The target was the SHSP (small heat shock protein) domain-containing protein from Trypanosomatidae, possibly a single domain of it. Its binding site was a largely hydrophobic surface made of strands and neighbouring loops.

Target sequence: MFTSIFSSRSRGSWIPPIDIIDQDSNFTMIMDLPEVKKEDLKVYTERSNIVCISGNRYRSKQDEDLKDLLIVAERGYGRFERCFELPTSIDDSSVKASFRNQILRVVVPKEASKDVNPSASIKIE

Starting design, a 74-residue minibinder: PESKLPYFPLYFANFDYHLQRYGDVDHVLAAFRFALRRLGDEGEAFARYVLEETKGYSERERRIAREAIRRAFQ

Folding the sequences together gives this model.
């Protein structure tokens, strides 16, 4: 009998890089998000152990006006969404996110025993 | 020691990122070895997990995944 395990997913035209650190009482997620505006950035949870991060990376107006003149284009732009299934249940009410210097940091406390929770949105400070 | 099975989705996310971002065996092999160094005797189970998760990927991507796994166990 085969059972599918939920895996992390990535969607969109750009896939920003992340580090996830497994600490004693929490996970720490660190994502590089150059040219992402805080107002376009969302952090939310699903079930008791999934954290999702979504947003958009847009060129400046000046750079967008010059886009047709590009001859090398490696930077990657567009919408992103990444969701991560963490190995333990989390305390989604205590998740903290901050966005500074184009780096998103999300601290996700672990939960000792908990039923599956509904989704929640996390304030980014 | 406790099973690392609950970590497989995160190790796969790392593997898949390198597959999508770079699309070459060397980067994907490095990502797979990163997982193996942390998985102890569960490396073969993770290899099976990766093959199942990439089953619907393009033939090119599946070939890269298979080759990276093959090299990692040599």

The binder initially engaged the site through helix 1. Its P6 rested on target P87, and its Y7 lay against target D22 and P87, hydrogen-bonding to D22. Further along, binder P9 met target E85, binder L10 met F84 and L86, binder A13 met F84, and binder Y17 covered I15 and P17.

All structures and binding changes here came from a model's predictions, not from measurements. Each step made one or more replacements in the parent, the best design up to that point, and was compared with it.

Step 1. With E52R, the predicted affinity for the target stayed about where it was. This helix 3 position had no lasting target contact as either glutamate or arginine, so the charge reversal apparently had little to act on. The parent was kept.

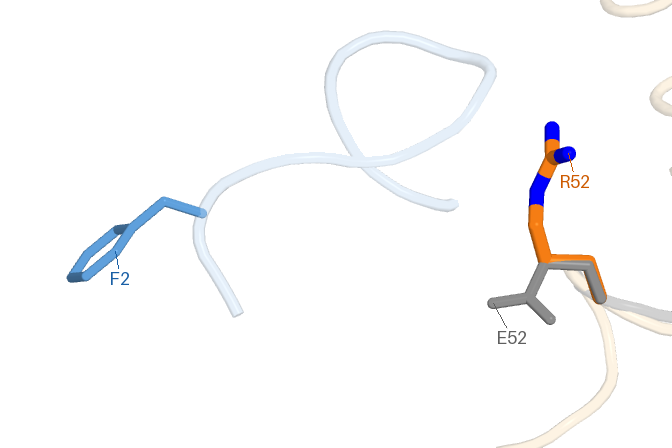
Binder E52R near target F2, with the old side chain in gray, the new one in orange and target residues in blue. Here and below, any dashes link polar atoms that lie close in one sampled model; some don't hold up in repeat predictions, and the text doesn't count them.

Step 2. Once Y7H was introduced in helix 1, the predicted interaction weakened sharply. Tyrosine had hydrogen-bonded to target D22 while lying against D22 and P87, whereas the histidine variant could not be placed reliably. The shorter ring probably could not supply both the hydroxyl's reach and the same packing surface. Y7 stayed.

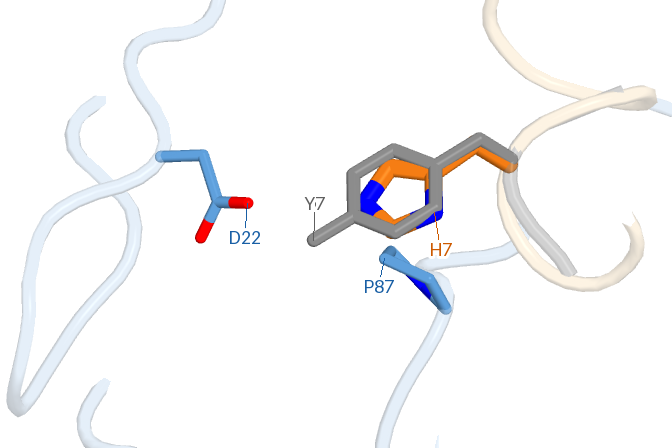
Binder Y7H, overlaid on the parent's pose, with target D22 and P87.

Step 3. The entry for Y17S, also in helix 1, was a large predicted regression from the parent. The tyrosine ring had covered target I15 and P17, and with serine no dependable binding arrangement emerged. Serine keeps a hydroxyl but has no ring, which suggested that this nonpolar patch needed a broad side chain. Y17 stayed.

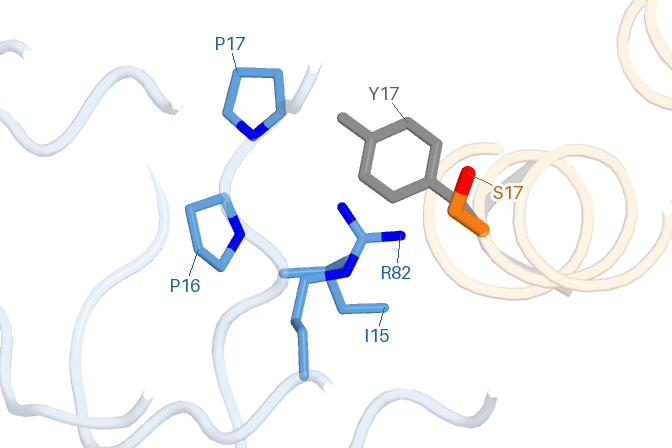
Binder Y17S with target I15, P16, P17 and R82.

Step 4. When Y57F was modeled, the complex was stabilized. The tyrosine, in a binder loop, had made no persistent contact, but phenylalanine lay against target R9. Binder D16 also gained a salt bridge to R9, binder Q20 a hydrogen bond to it, and binder L10 a contact with target I20. Aromatic rings pack well against arginine, and removing the hydroxyl may have let R9 settle among these partners. This variant became the parent.

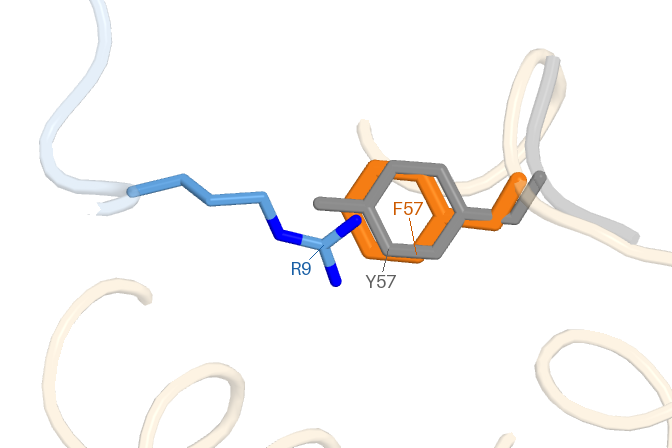
Binder Y57F beside target R9.

Step 5. The variant with L19Y, Q20M and R21E, all in helix 1, underperformed the parent in predicted binding. Binder L19 had grazed target R9, and tyrosine lost that contact. Binder Q20 had hydrogen-bonded to R9 and touched I15, whereas methionine, a poor hydrogen-bonding partner, lay against target R11 and I15. Position 21 stayed out of contact. The binder moved and its D16 lost the bridge to R9, but no single replacement could be blamed. None was kept.

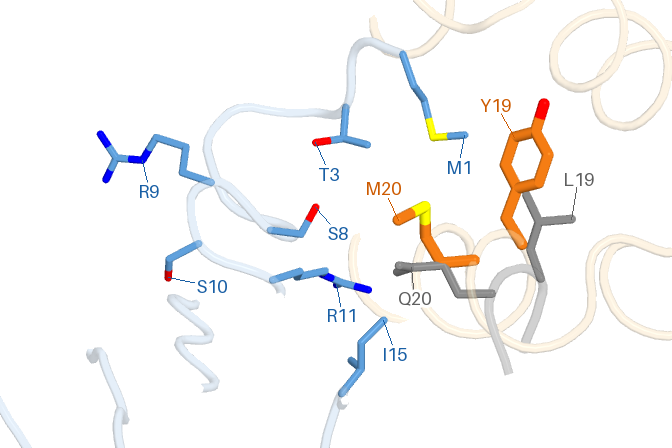
Binder Q20M and L19Y with nearby target residues, including R9, R11 and I15.

Step 6. D16E, placed in helix 1 of the parent, shifted predicted binding unfavorably. Aspartate had formed a salt bridge with target R9, while glutamate only brushed target S7, S8 and R9. The binder was displaced, and its Q20 lost the hydrogen bond to R9. Since the charge was unchanged, the extra methylene probably put the carboxylate in the wrong place. D16 stayed.

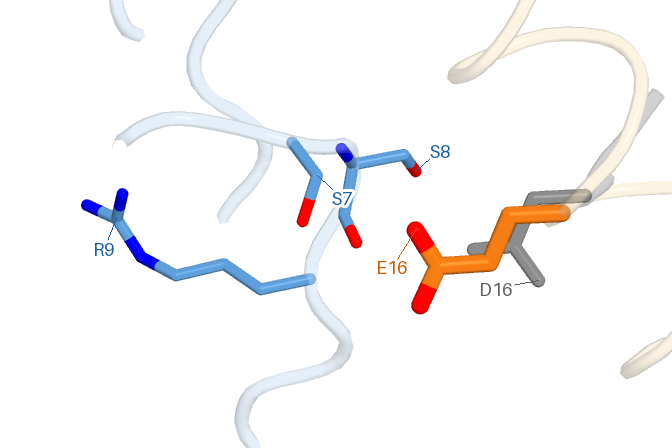
Binder D16E with target S7, S8 and R9.

Step 7. With E61M in helix 4, predicted affinity fell. In the parent, this glutamate also formed a salt bridge with target R9, and neutral methionine found no stable contact. The binder repositioned, and its D16 and Q20 both let go of R9. The contacts around that arginine seemed to depend on one another. E61 stayed.

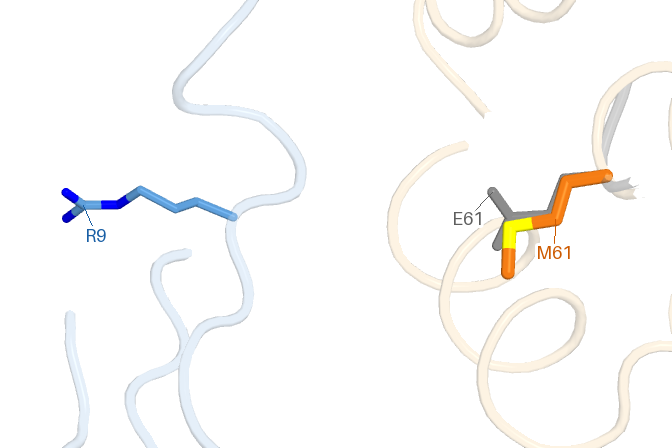
Binder E61M beside target R9.

Step 8. Once H18N was introduced in helix 1, the predicted interaction strengthened. Neither histidine nor asparagine held a contact with the target. Elsewhere, binder L10 gained packing against target E85, while binder Q20 lost its hydrogen bond to R9. These changes did not clearly explain the gain, which may have been indirect. The variant became the parent.

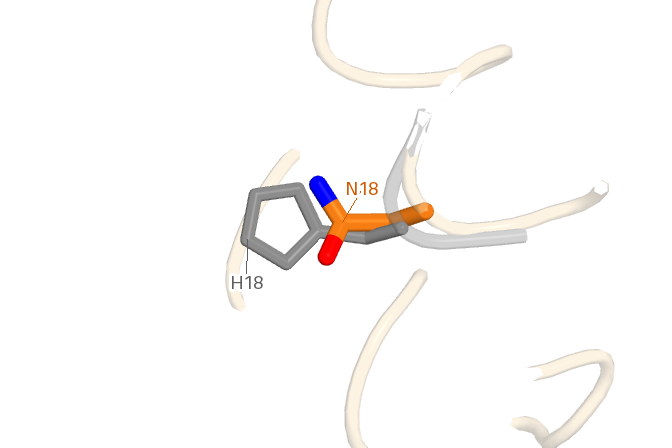
Binder H18N, with no target residue close enough to be drawn.

Step 9. The entry for Q20L showed essentially no predicted change from the parent. Glutamine and leucine both lay against target R9 and I15. With the hydrogen bond already absent in this parent, a nonpolar side chain of similar size apparently served equally well. The replacement was not adopted at this step.

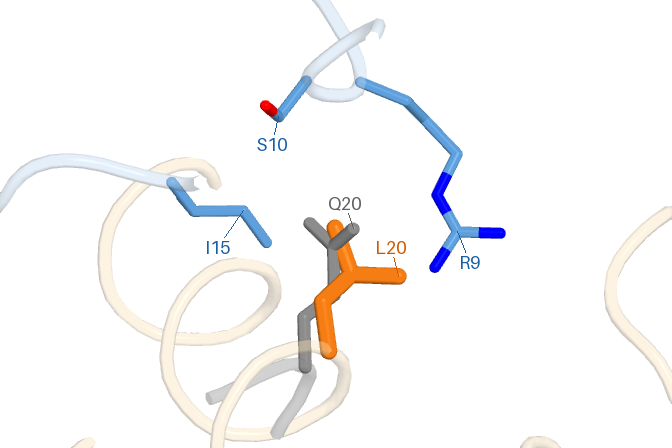
Binder Q20L with target R9, S10 and I15.

Step 10. When A13P, Y17F and Y49F were modeled together, the complex was strongly destabilized, and its arrangement became uncertain. In the parent, binder A13 had touched target F84, binder Y17 had lain against target I15, P17 and R82, and binder Y49, in helix 3, had no regular contact. A proline within helix 1 was a plausible cause, since proline breaks backbone hydrogen bonding, but the lost tyrosine hydroxyls could also have mattered. All were dropped.

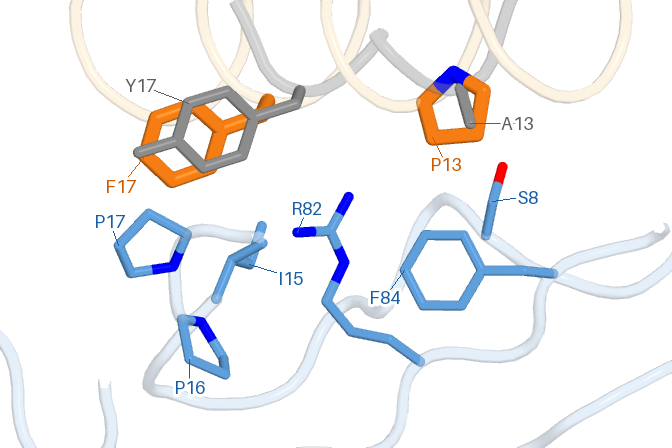
Binder Y17F and A13P with nearby target residues, including I15, P17, R82 and F84.

Step 11. The R33K variant roughly paralleled the parent in predicted binding. This helix 2 position kept its positive charge and remained off the interface. Binder L10 lost its contact with target E85 at no evident cost, so that contact alone was unlikely to explain step 8. The parent was kept.

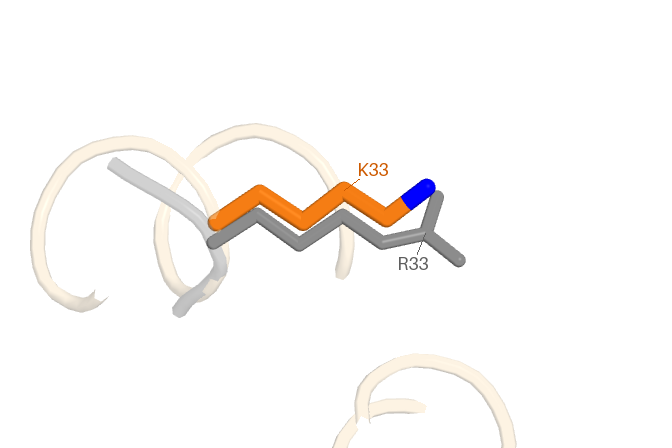
Binder R33K, with no target residue within drawing range.

Step 12. N14H, placed in the parent, left predicted binding about where it was. Although position 14 lay in helix 1, neither side chain engaged the target consistently, which probably explained the tolerance. The parent was again unchanged.

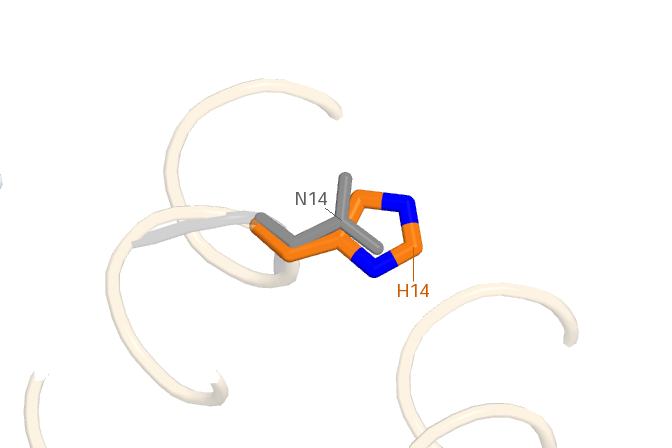
Binder N14H, with no target residue near enough to show.

Step 13. With L5F, Y17I and Q20S, predicted affinity fell steeply. Binder position 5 was out of contact before and after. Isoleucine at 17 kept target I15 but lost P17 and R82, and serine at 20 reached neither R9 nor I15. The binder shifted, and its L10 lost target E85. Reduced coverage by the two smaller side chains was a likely cause, consistent with Y17S, though the effects could not be separated. None was kept.

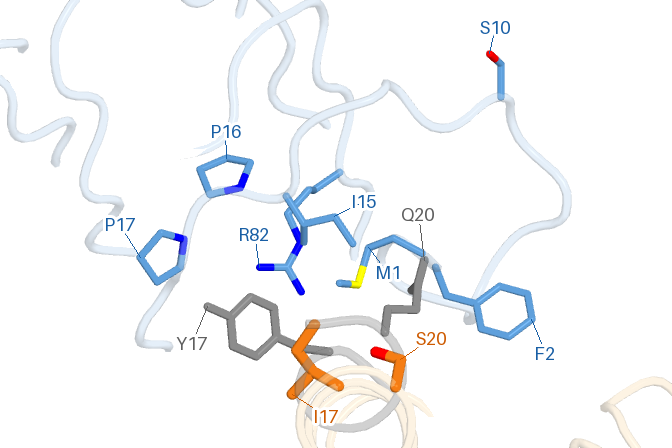
Binder Y17I and Q20S with nearby target residues, including I15, P17 and R82.

Step 14. Once P6V, E53A and F57I were introduced, the predicted interaction weakened greatly, leaving no trustworthy placement of the binder. In the parent, binder P6 had rested on target P87, binder E53 in helix 3 had just reached target T3, and binder F57 had lain against target R9. Exchanging rings for branched side chains may have disturbed both ends of the interface, but individual contributions remained unknown. The parent was kept.

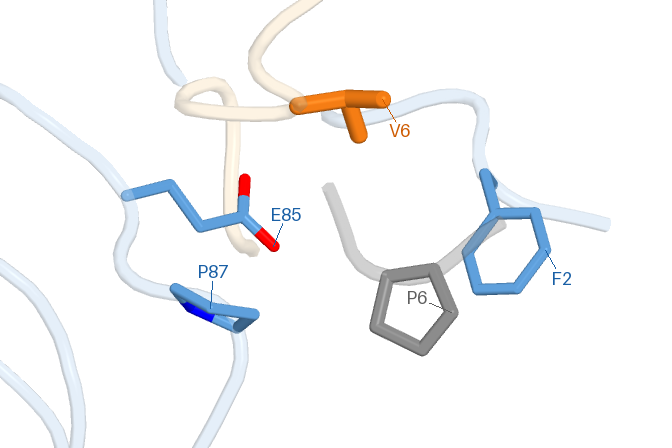
Binder P6V, overlaid on the parent's pose, with target F2, E85 and P87.

Step 15. The entry for L10W was a large predicted regression. Leucine had fitted against target F84, E85 and L86 at the heart of the helix 1 interface, and the tryptophan variant had no well-defined binding mode. Tryptophan is also hydrophobic, but its large, rigid rings were probably too bulky for this space. L10 stayed.

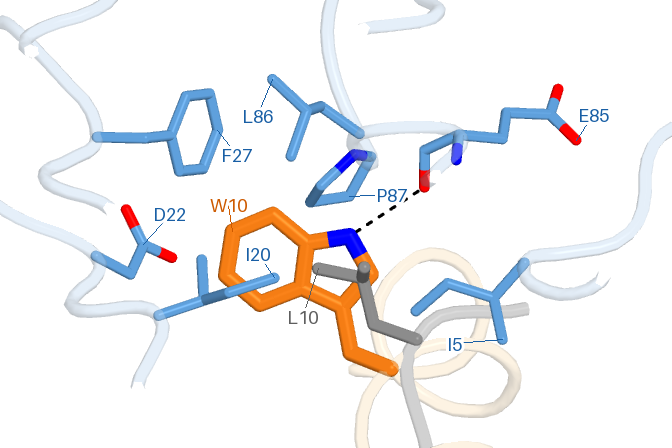
Binder L10W with nearby target residues, including I20, E85 and L86.

Step 16. When L5P, P6E and L10F were modeled together, the complex was severely destabilized, and the binder's position could not be resolved. Binder L5 had no sustained contact, but binder P6 had covered target P87, and binder L10 had met target F84, E85 and L86. Another aromatic at 10 fitted the idea of crowding, although a charge beside P87 or the relocated proline might equally have hurt. All were dropped.

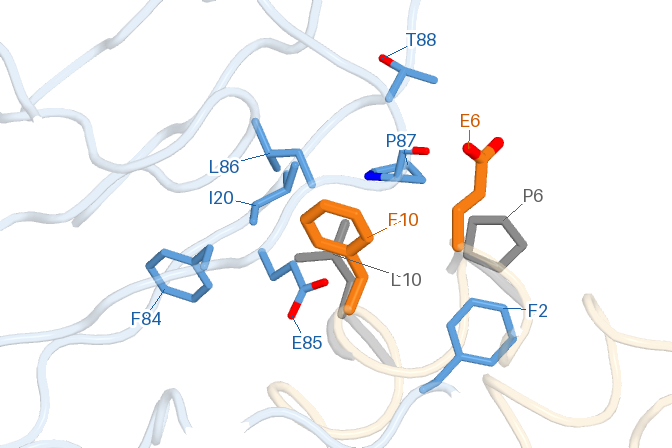
Binder L10F and P6E, overlaid on the parent's pose, with target residues including F84, L86 and P87.

Step 17. The variant with N14H, Q20L and R21V outperformed the parent in predicted binding. Binder H14 remained out of contact, and binder L20 kept glutamine's packing against target R9 and I15. Valine at 21 reached target I15, which arginine had not steadily done. Because N14H and Q20L had each been neutral in this parent, the new hydrophobic contact from R21V was the likeliest explanation, though it was not tried alone and the replacements may have cooperated. All three passed into the new parent.

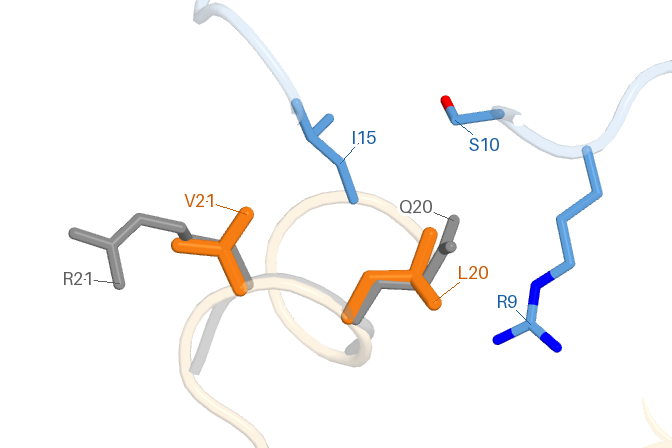
Binder Q20L and R21V with target R9, S10 and I15.

Step 18. L19R, placed in the parent, shifted predicted binding very unfavorably. Leucine had lightly touched target R9, while arginine made no lasting contact, and binder D16, L20 and F57 lost their interactions with R9. The D16 bridge had also vanished in the variant containing L19Y, so a larger side chain here may have disturbed the seat for R9, with charge repulsion possibly adding to the harm. L19 stayed.

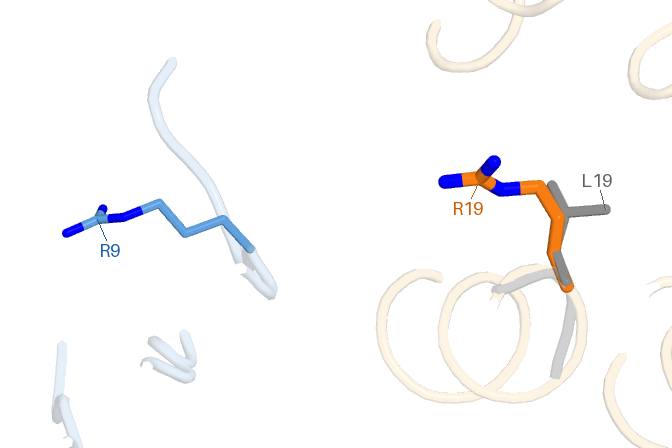
Binder L19R beside target R9.

Step 19. With D16E, now in the newer parent, predicted affinity fell. Aspartate had both packed against target R9 and formed a salt bridge with it, whereas glutamate made only glancing contact. The binder moved, its F57 and E61 lost R9, and its L10 lost target E85. As in step 6, side-chain length appeared to matter even with the charge preserved. The parent was kept.

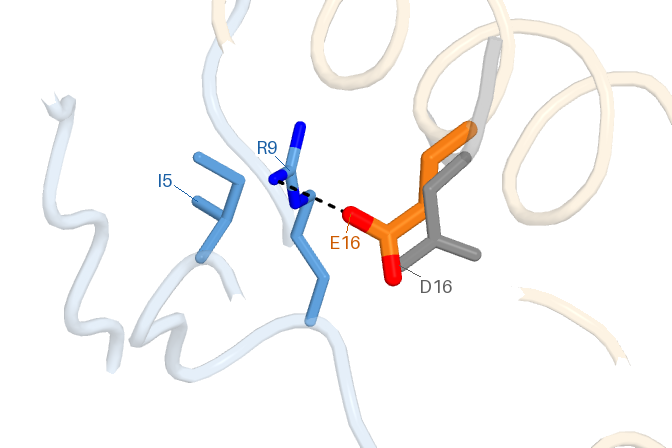
Binder D16E with target I5 and R9.

The best design overall came from step 17 and carried N14H, H18N, Q20L, R21V and Y57F. Its predicted binding was far better than that of the starting design, and its interface was modeled with confidence.

Final design: PESKLPYFPLYFAHFDYNLLVYGDVDHVLAAFRFALRRLGDEGEAFARYVLEETKGFSERERRIAREAIRRAFQ

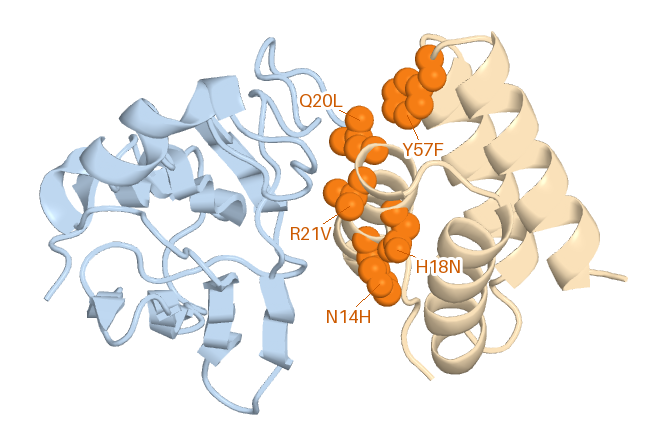
The whole final complex, with the target in pale blue, the binder in pale orange and the side chains that differ from the start as orange spheres.

The predictions favored a helix 1 face fitted closely to the target's hydrophobic surface. At one end, binder Y7 supplied a ring against target P87 and a hydrogen bond to D22, with binder P6 and P9 resting on P87 and E85. In the middle, a medium-sized aliphatic residue, binder L10, met target I20, F84, E85 and L86, beside the small A13 on F84. At the other end, the broad ring of binder Y17 covered target I15 and P17, while the nonpolar L20 and V21 added packing on I15, although glutamine also served at 20.

The predictions also favored surrounding target R9, using a short acid at binder position 16, a glutamate at 61, and packing from L20 and from phenylalanine rather than tyrosine at 57. Asparagine at binder position 18 was preferred for no clear reason, while the single replacements at 14, 33 and 52 made little difference.

The changes to avoid, by these predictions, were shrinking binder Y7 or Y17, adding bulk at 10, lengthening D16, removing the charge at 61 and placing arginine at 19. Replacing P6 or putting proline at 13 also looked risky, though these appeared only alongside other replacements.